# Nanobody Edits Against a Fungal N-Terminal Domain-Containing Protein

The target is a fungal N-terminal domain-containing protein from Herpotrichiellaceae; the sequence used may be one domain of it.

Target sequence: MDLLLREEAGRAQDISEILNAVRNNDLDHEQDITLAITGLNGLSWALRELNRQIDAVNGRLRKTFANDLKLLQHSVAFTLQDVWTILGRLPRVAIAADYQDAWKELVRYCTNMGKQTLDMRLKTYELFACSLCKVLQR

Starting nanobody sequence: EVQLQASGGGLVQPGGSLRLSCAASGITFRLSVFSWYRQAPGKQREVVATIRIGGDTEYQDSVEGRFTISRDMAKNTVYLQMNSLKPEDTAVYFCNAEDIRSPGEEYWGQGTQVTVSS

In silico complex, binder last:
């Protein structure tokens, strides 16, 4: 089975670059947007590292590892797709207010999910990916 | 309306160079992922190079070190510099874009023929 971790790492990286444009146009929330950008880049790196370690495995992955990997991939893909959809509402020629509205909508999305800021959710995925790397190293 | 116009193909000897261009309009250029694909006779279309939104590049193993994807934000144009060309690089080359406003949708340019022959 070809794992799509590289694809999701690329999407996380792309979203972080879109958020750079949002940050440049919403200085009142610069620090919070920076935390999200850092979280996306950290997740992107962790997914690429996990993919690299999976590629190096000689033999079959254990069933419990494969199930945890699917859970991670599904959770990441779902979150990144939702974020992408929100940011995709930016018009082709955007003004500062459009970027500010996009950030407000993204914050509302996280609040409606009831638990965490975006950076905290992304950190959870990063730590999950790192834990799977540790399993492979033993 | 999204338009991708690829050009710059031609006939070249082995070891030669070509530069393909893809002029883009109707998309948000700075927030798009661009790729070059190629299709040789009787083969499936395959990705050759990708430039991501932040400028990072990715290459197929067989072209890495010989091909360079780049972009010019002022001209809304993506390039593929192809050096050390081999007969195996003979194909129709297509540019491709994915715009942030159309997640999951890809736009395709017309192909440009590259032929590497003595």

The structures and binding outcomes below all come from a structure prediction model, and none has been measured. Residues are numbered sequentially along each chain, not by an antibody scheme.

## 1. L31F

Position 31 is in the binder's CDR1. In the starting design, L31 makes a hydrophobic contact with target I18. The edit replaces a branched aliphatic side chain with a larger, aromatic one.

The variant is predicted to strengthen binding, and F31 is carried forward. F31 keeps the contact with target I18 and adds one with target A21. Elsewhere, binder I53 gains contact with target W84 and loses contact with target E17. The likely reason is size: the bulkier ring covers more of the nonpolar surface around I18.

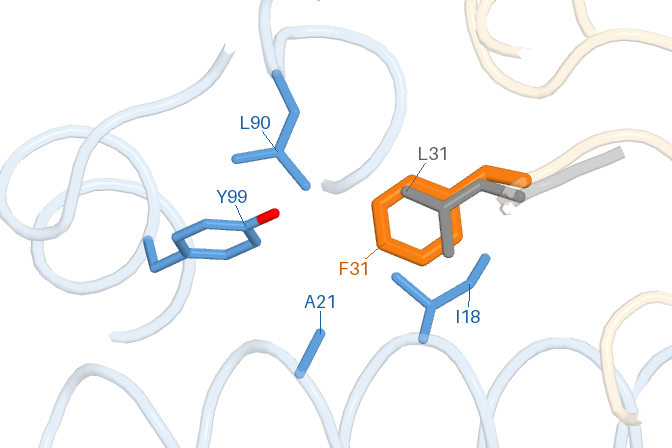
Close-up of L31F with target residues I18, A21, L90 and Y99; the old side chain is gray, the new one orange and the target blue. Here and below, any dashes link polar atoms that lie close in one sampled model; only those that persist from model to model count as bonds in the text.

## 2. I53L

Position 53 is in CDR2. In the parent, I53 rests against target D14, I18 and W84, and its backbone hydrogen-bonds to D14. The edit exchanges two nonpolar side chains of equal atom count that branch at different points.

Binding is predicted to weaken greatly, so the parent keeps I53. The model no longer settles on a dependable placement for the variant, which leaves no new contacts to interpret. Since leucine is as greasy as isoleucine, a loss of hydrophobicity is an unlikely cause. Sensitivity to side-chain shape is a reasonable inference, though no more than that.

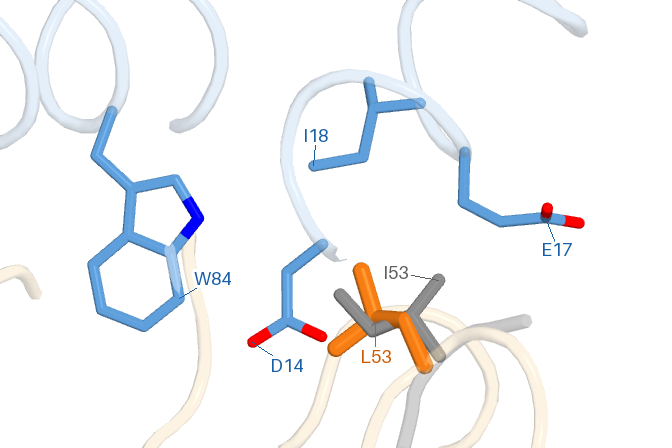
Close-up of I53L with target residues D14, E17, I18 and W84.

## 3. D99E

Position 99 is in CDR3. In the parent, D99 only grazes target W84. Both aspartate and glutamate are negatively charged; glutamate is longer by one carbon.

The variant is predicted to strengthen binding, and E99 joins the parent. Yet E99 also does little more than graze W84, and no other contact change stands out. The contacts therefore do not explain the gain.

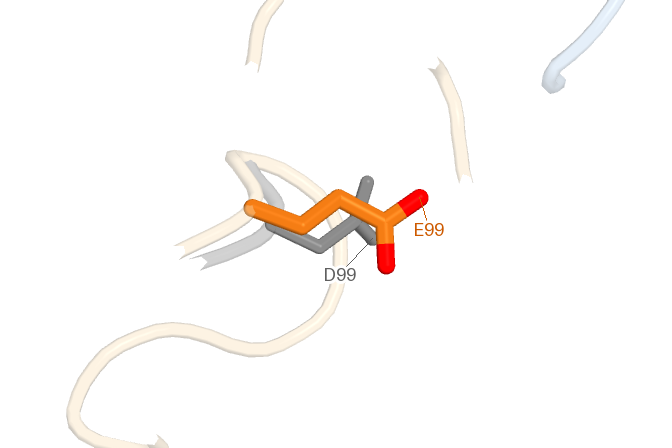
Close-up of D99E, with no target residue near enough to be drawn.

## 4. G54S/I100N/G104P

This variant combines one CDR2 edit with two in CDR3. In the parent, G54 lies loosely beside target E17. I100 makes nonpolar contacts with target I18, W84, L87 and G88. G104 has no lasting contact with the target.

Together, the three edits are predicted to strengthen binding, and all three are carried forward. S54 now touches target Q13, and its backbone hydrogen-bonds to D14. The N100 side chain hydrogen-bonds to the backbone of W84 and G88 while still contacting I18 and W84. P104 remains free of the target.

The charged contacts also rearrange. Binder D56 exchanges a hydrogen bond to target Q13 for a salt bridge with R48, and E99 gains one with R92. Binder E58 loses its salt bridge with R48, and E98 loses its own with R11. R30 gains a hydrogen bond to target Y99. An asparagine that offers polar groups to exposed backbone may contribute, but this variant cannot divide the credit among its edits.

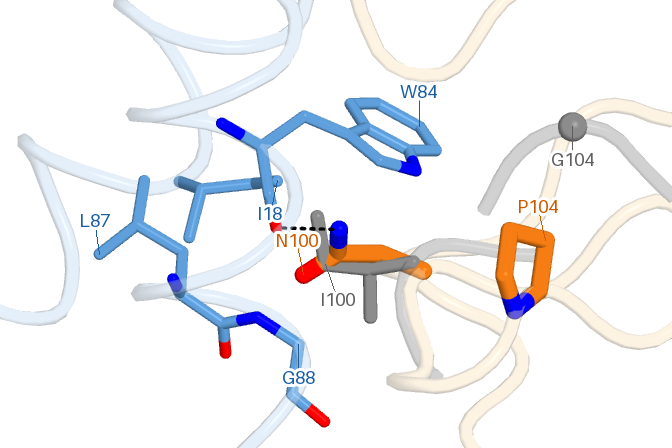
Close-up of I100N and G104P with target residues I18, W84, L87 and G88.

## 5. E106D

Position 106 is near the end of CDR3, where E106 has no steady contact with the target. The edit keeps the negative charge and shortens the side chain.

Binding is predicted to strengthen, and D106 enters the parent. D106 does not touch the target steadily either, so its direct contacts give no reason for the improvement. An effect on the loop itself is possible but not shown.

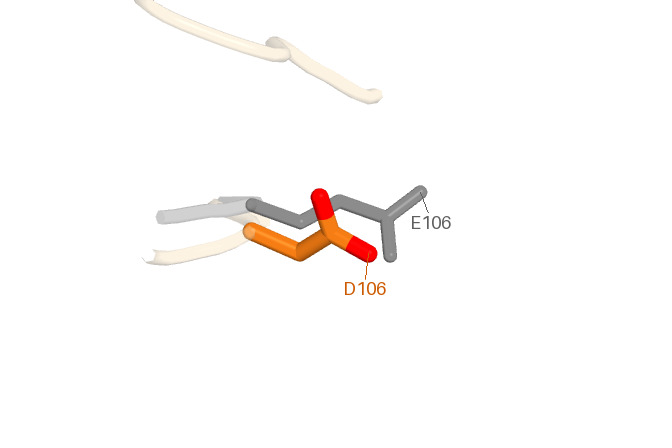
Close-up of E106D, with no target residue near enough to be drawn.

## 6. N100I

This edit restores the starting residue at position 100 while leaving the rest of the parent intact. In the parent, N100 contacts target I18 and W84, and its side chain hydrogen-bonds to the backbone of W84 and G88.

The variant is predicted to weaken binding by a large margin; N100 stays. I100 recovers nonpolar contacts with L87 and G88 alongside those with I18 and W84, but it cannot make the side-chain hydrogen bonds. Binder S102 also loses its hydrogen bond to the backbone of target T85. The wider nonpolar contact apparently does not repay the lost polar ones. Because this edit stands alone, it supports asparagine at position 100 in this parent.

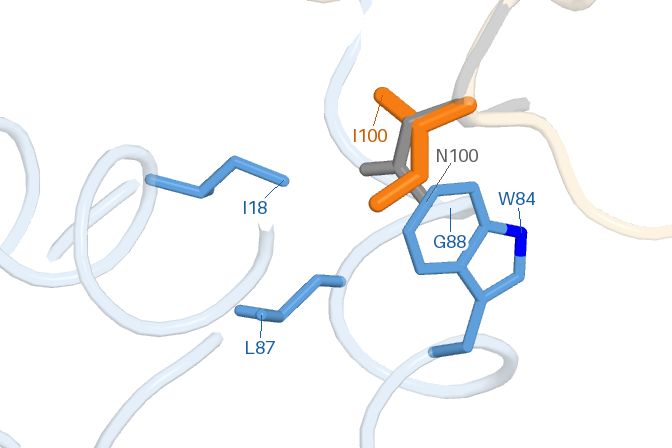
Close-up of N100I with target residues I18, W84, L87 and G88.

## 7. S102R

Position 102 is in CDR3. In the parent, the S102 side chain hydrogen-bonds to the backbone of target T85 and touches G88, while the residue's own backbone pairs with the backbone of G88. The edit brings in a long, positively charged side chain.

Predicted binding falls sharply, and S102 is retained. R102 keeps the backbone pairing with G88 but loses the hydrogen bond to T85, against which it now packs. It also sits against target R89. A large, positive side chain next to another arginine is a plausible source of the penalty, along with the lost hydrogen bond.

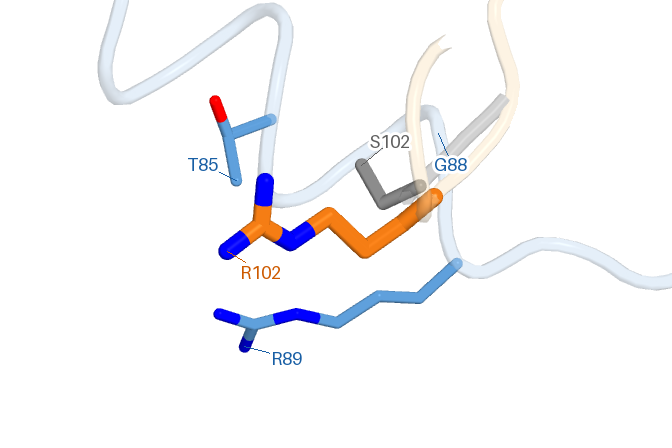
Close-up of S102R with target residues T85, G88 and R89.

## 8. N100S

The parent's N100 combines contacts to target I18 and W84 with side-chain hydrogen bonds to the backbone of W84 and G88. Serine is also polar and uncharged, but smaller.

The model predicts much weaker binding, and the parent is unchanged. S100 retains only its contact with W84; the contact with I18 and both hydrogen bonds are gone. Being polar seems not to be enough here: the shorter side chain probably has too little reach to replace asparagine.

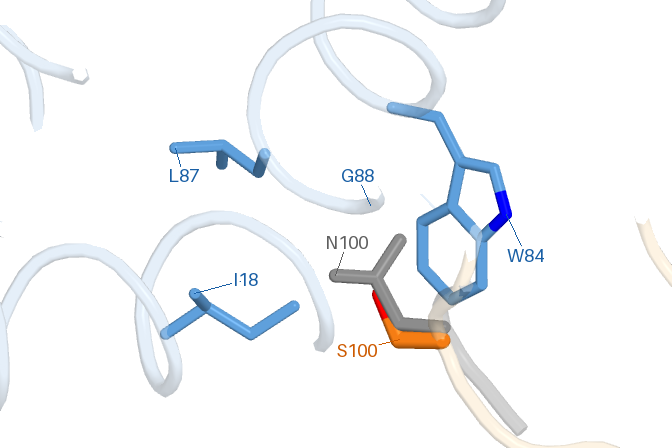
Close-up of N100S with target residues I18, W84, L87 and G88.

## 9. S54Q

In the parent, S54 in CDR2 touches target Q13 and makes a backbone hydrogen bond to D14. Glutamine is longer and remains uncharged.

Predicted binding is essentially unchanged, so S54 stays in the parent. Q54 hydrogen-bonds to target Q13 and rests against E17, but the backbone hydrogen bond to D14 disappears. Elsewhere, binder E98 gains contact with target W84 and N100 with L87, while D56 loses its salt bridge with R48. These gains and losses may roughly cancel.

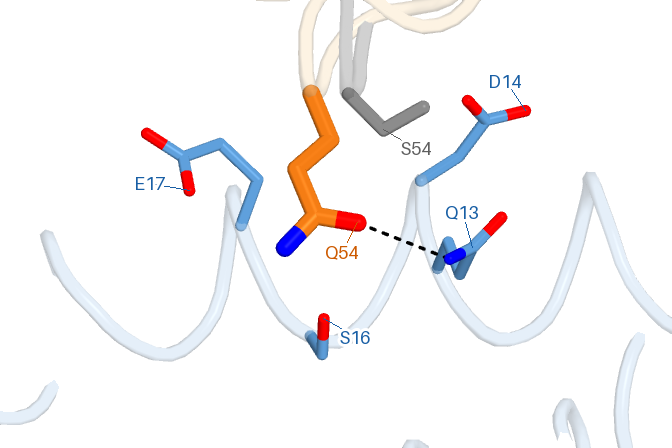
Close-up of S54Q with target residues Q13, D14, S16 and E17.

## 10. G26T

Position 26 is at the start of CDR1. G26 has no side chain beyond hydrogen, and its backbone hydrogen-bonds to target R92. Threonine adds a small, branched, polar side chain.

The variant is predicted to bind about as well as the parent, which keeps G26. T26 has only a marginal contact with R92, and the backbone hydrogen bond is lost. That bond therefore appears to contribute little to the predicted outcome.

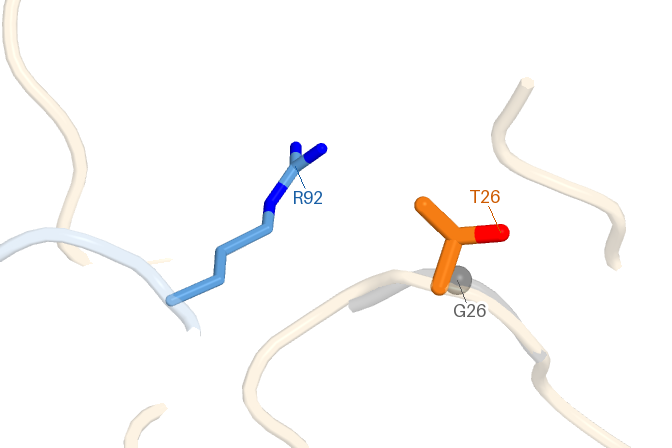
Close-up of G26T with target residue R92.

## 11. S102G

This edit removes the side chain at position 102. In the parent, S102 hydrogen-bonds through that side chain to the backbone of target T85, touches G88, and pairs backbone to backbone with G88.

Binding is predicted to weaken, and S102 remains. G102 is left with only slight contact to T85 and G88, and the backbone pairing is lost as well. Glycine has no hydroxyl with which to replace serine's hydrogen bond, a likely part of the cost.

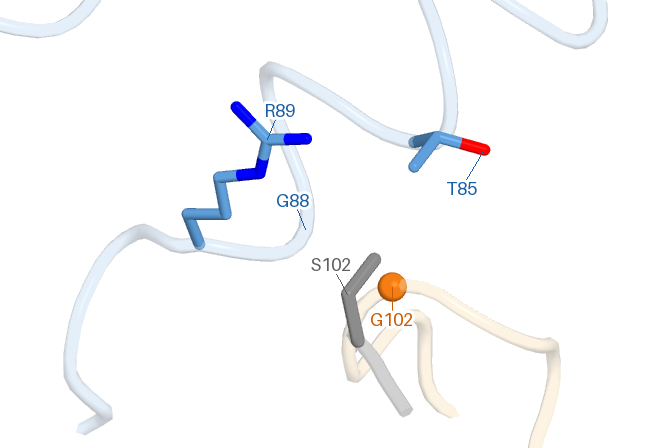
Close-up of S102G with target residues T85, G88 and R89.

## 12. T28Y

Position 28 is in CDR1, where the parent's T28 lies only lightly against target R92. Tyrosine brings a large aromatic ring with a hydroxyl group.

The variant is predicted to weaken binding greatly, leaving T28 in place. This happens even though Y28 packs against R92 and hydrogen-bonds to target Y99. The local contacts improve while the outcome worsens, so they do not explain it. Added contacts are not, by themselves, evidence of a better design.

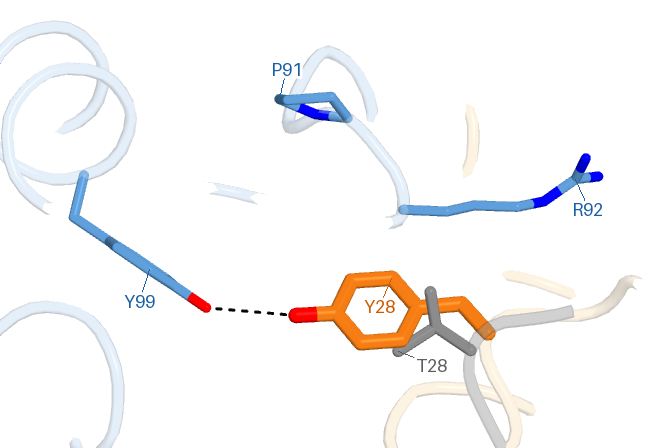
Close-up of T28Y with target residues P91, R92 and Y99.

## 13. F31V/R52Y/S102R

This variant changes all three CDRs. In the parent, F31 contacts target I18 and A21. R52 forms salt bridges with target E7 and D14, hydrogen-bonds to the backbone of G10, and packs against G10 and D14, although target R11 is a nearby like charge. S102 bonds to the backbone of T85 and G88 and touches G88.

Binding is predicted to weaken greatly, and none of the edits is kept. The model gives no reliable placement for the variant, so its new contacts cannot be read. S102R alone already produced a large predicted loss; the shares of F31V and R52Y remain unknown.

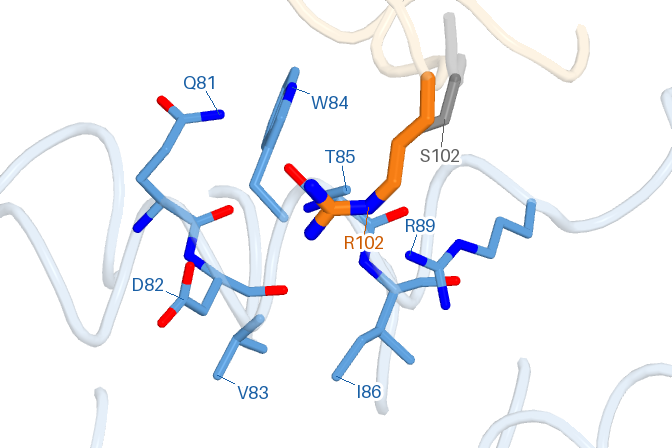
Close-up of S102R from this variant, laid onto the earlier design's pose, with target residues Q81, D82, V83, W84, T85, I86 and R89.

## 14. I53N

In the parent, I53 contacts target D14, E17, I18 and W84, with a backbone hydrogen bond to D14. The edit puts a polar side chain in place of a nonpolar one.

The model predicts a large loss of binding, so I53 is retained. The N53 side chain hydrogen-bonds to the backbone of D14, but packing remains only with D14. Binder R52 also loses its hydrogen bond to the backbone of G10, and S102 its bond to the backbone of T85; E99 gains contact with R92. Losing nonpolar contact with I18 and W84 is a likely contributor.

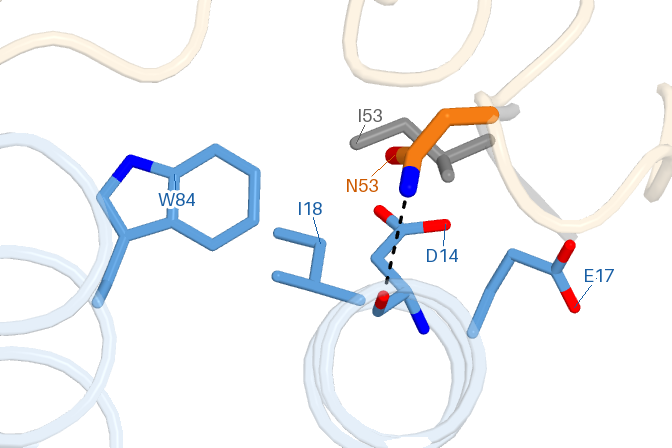
Close-up of I53N with target residues D14, E17, I18 and W84.

## 15. S54N

The parent's S54 touches target Q13 and hydrogen-bonds through its backbone to D14. Asparagine is larger, polar and uncharged.

Predicted binding stays about level, and S54 remains. N54 moves its contact to target E17, losing those with Q13 and D14. Binder D56 again loses its salt bridge with R48, while E98 gains contact with W84 and N100 with L87. As with glutamine, local gains and losses may offset each other.

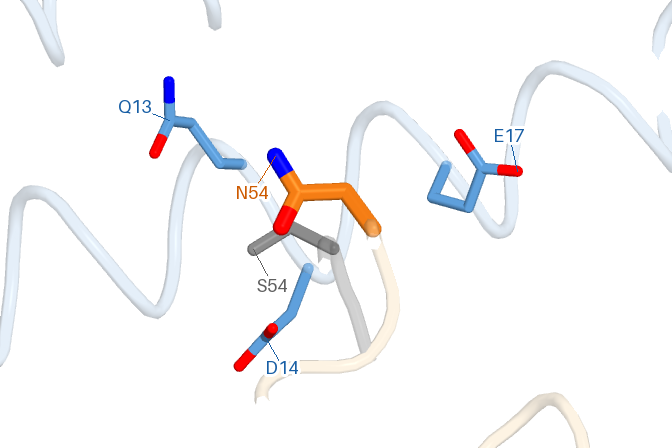
Close-up of S54N with target residues Q13, D14 and E17.

## The final design

The overall best is the variant from trial 5, carrying L31F, G54S, D99E, I100N, G104P and E106D. Its predicted binding is far stronger than that of the starting design.

Final nanobody sequence: EVQLQASGGGLVQPGGSLRLSCAASGITFRFSVFSWYRQAPGKQREVVATIRISGDTEYQDSVEGRFTISRDMAKNTVYLQMNSLKPEDTAVYFCNAEENRSPPEDYWGQGTQVTVSS

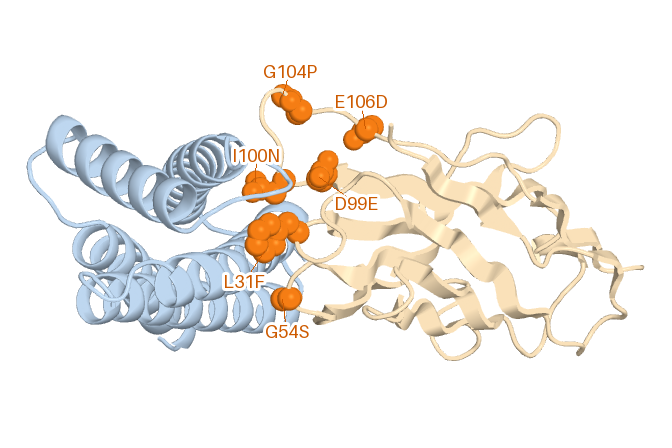
The whole final complex, with the target in pale blue, the binder in pale orange and the side chains that differ from the start as orange spheres.

## What this target wants from a binder

The predictions favor a nonpolar core flanked by polar and charged contacts. At position 53, they favor isoleucine against target I18 and W84: both leucine and asparagine cost heavily. At 31, phenylalanine improves on leucine beside I18 and A21; valine was tried only in combination.

Position 100 favors asparagine, which can contact I18 and W84 while bonding to the backbone of W84 and G88. Isoleucine lacks those bonds, and serine does not recover them. Position 102 favors a small side chain with a hydroxyl: glycine loses the bond to T85, and arginine adds bulk and positive charge near R89.

Around this core, binder R52 suits acidic target residues E7 and D14, while acidic binder residues D56, E98 and E99 can pair with R48, R11 and R92. These pairings are modelled, but their separate value is untested. Position 54 tolerates serine, glutamine or asparagine, and position 26 accepts threonine without a clear change.

The main things to avoid are a polar residue at 53, a bulky positive one at 102, and tyrosine at 28 despite its added contacts. The gains from D99E and E106D lack a contact-based explanation, and the separate effects of G54S and G104P remain unresolved.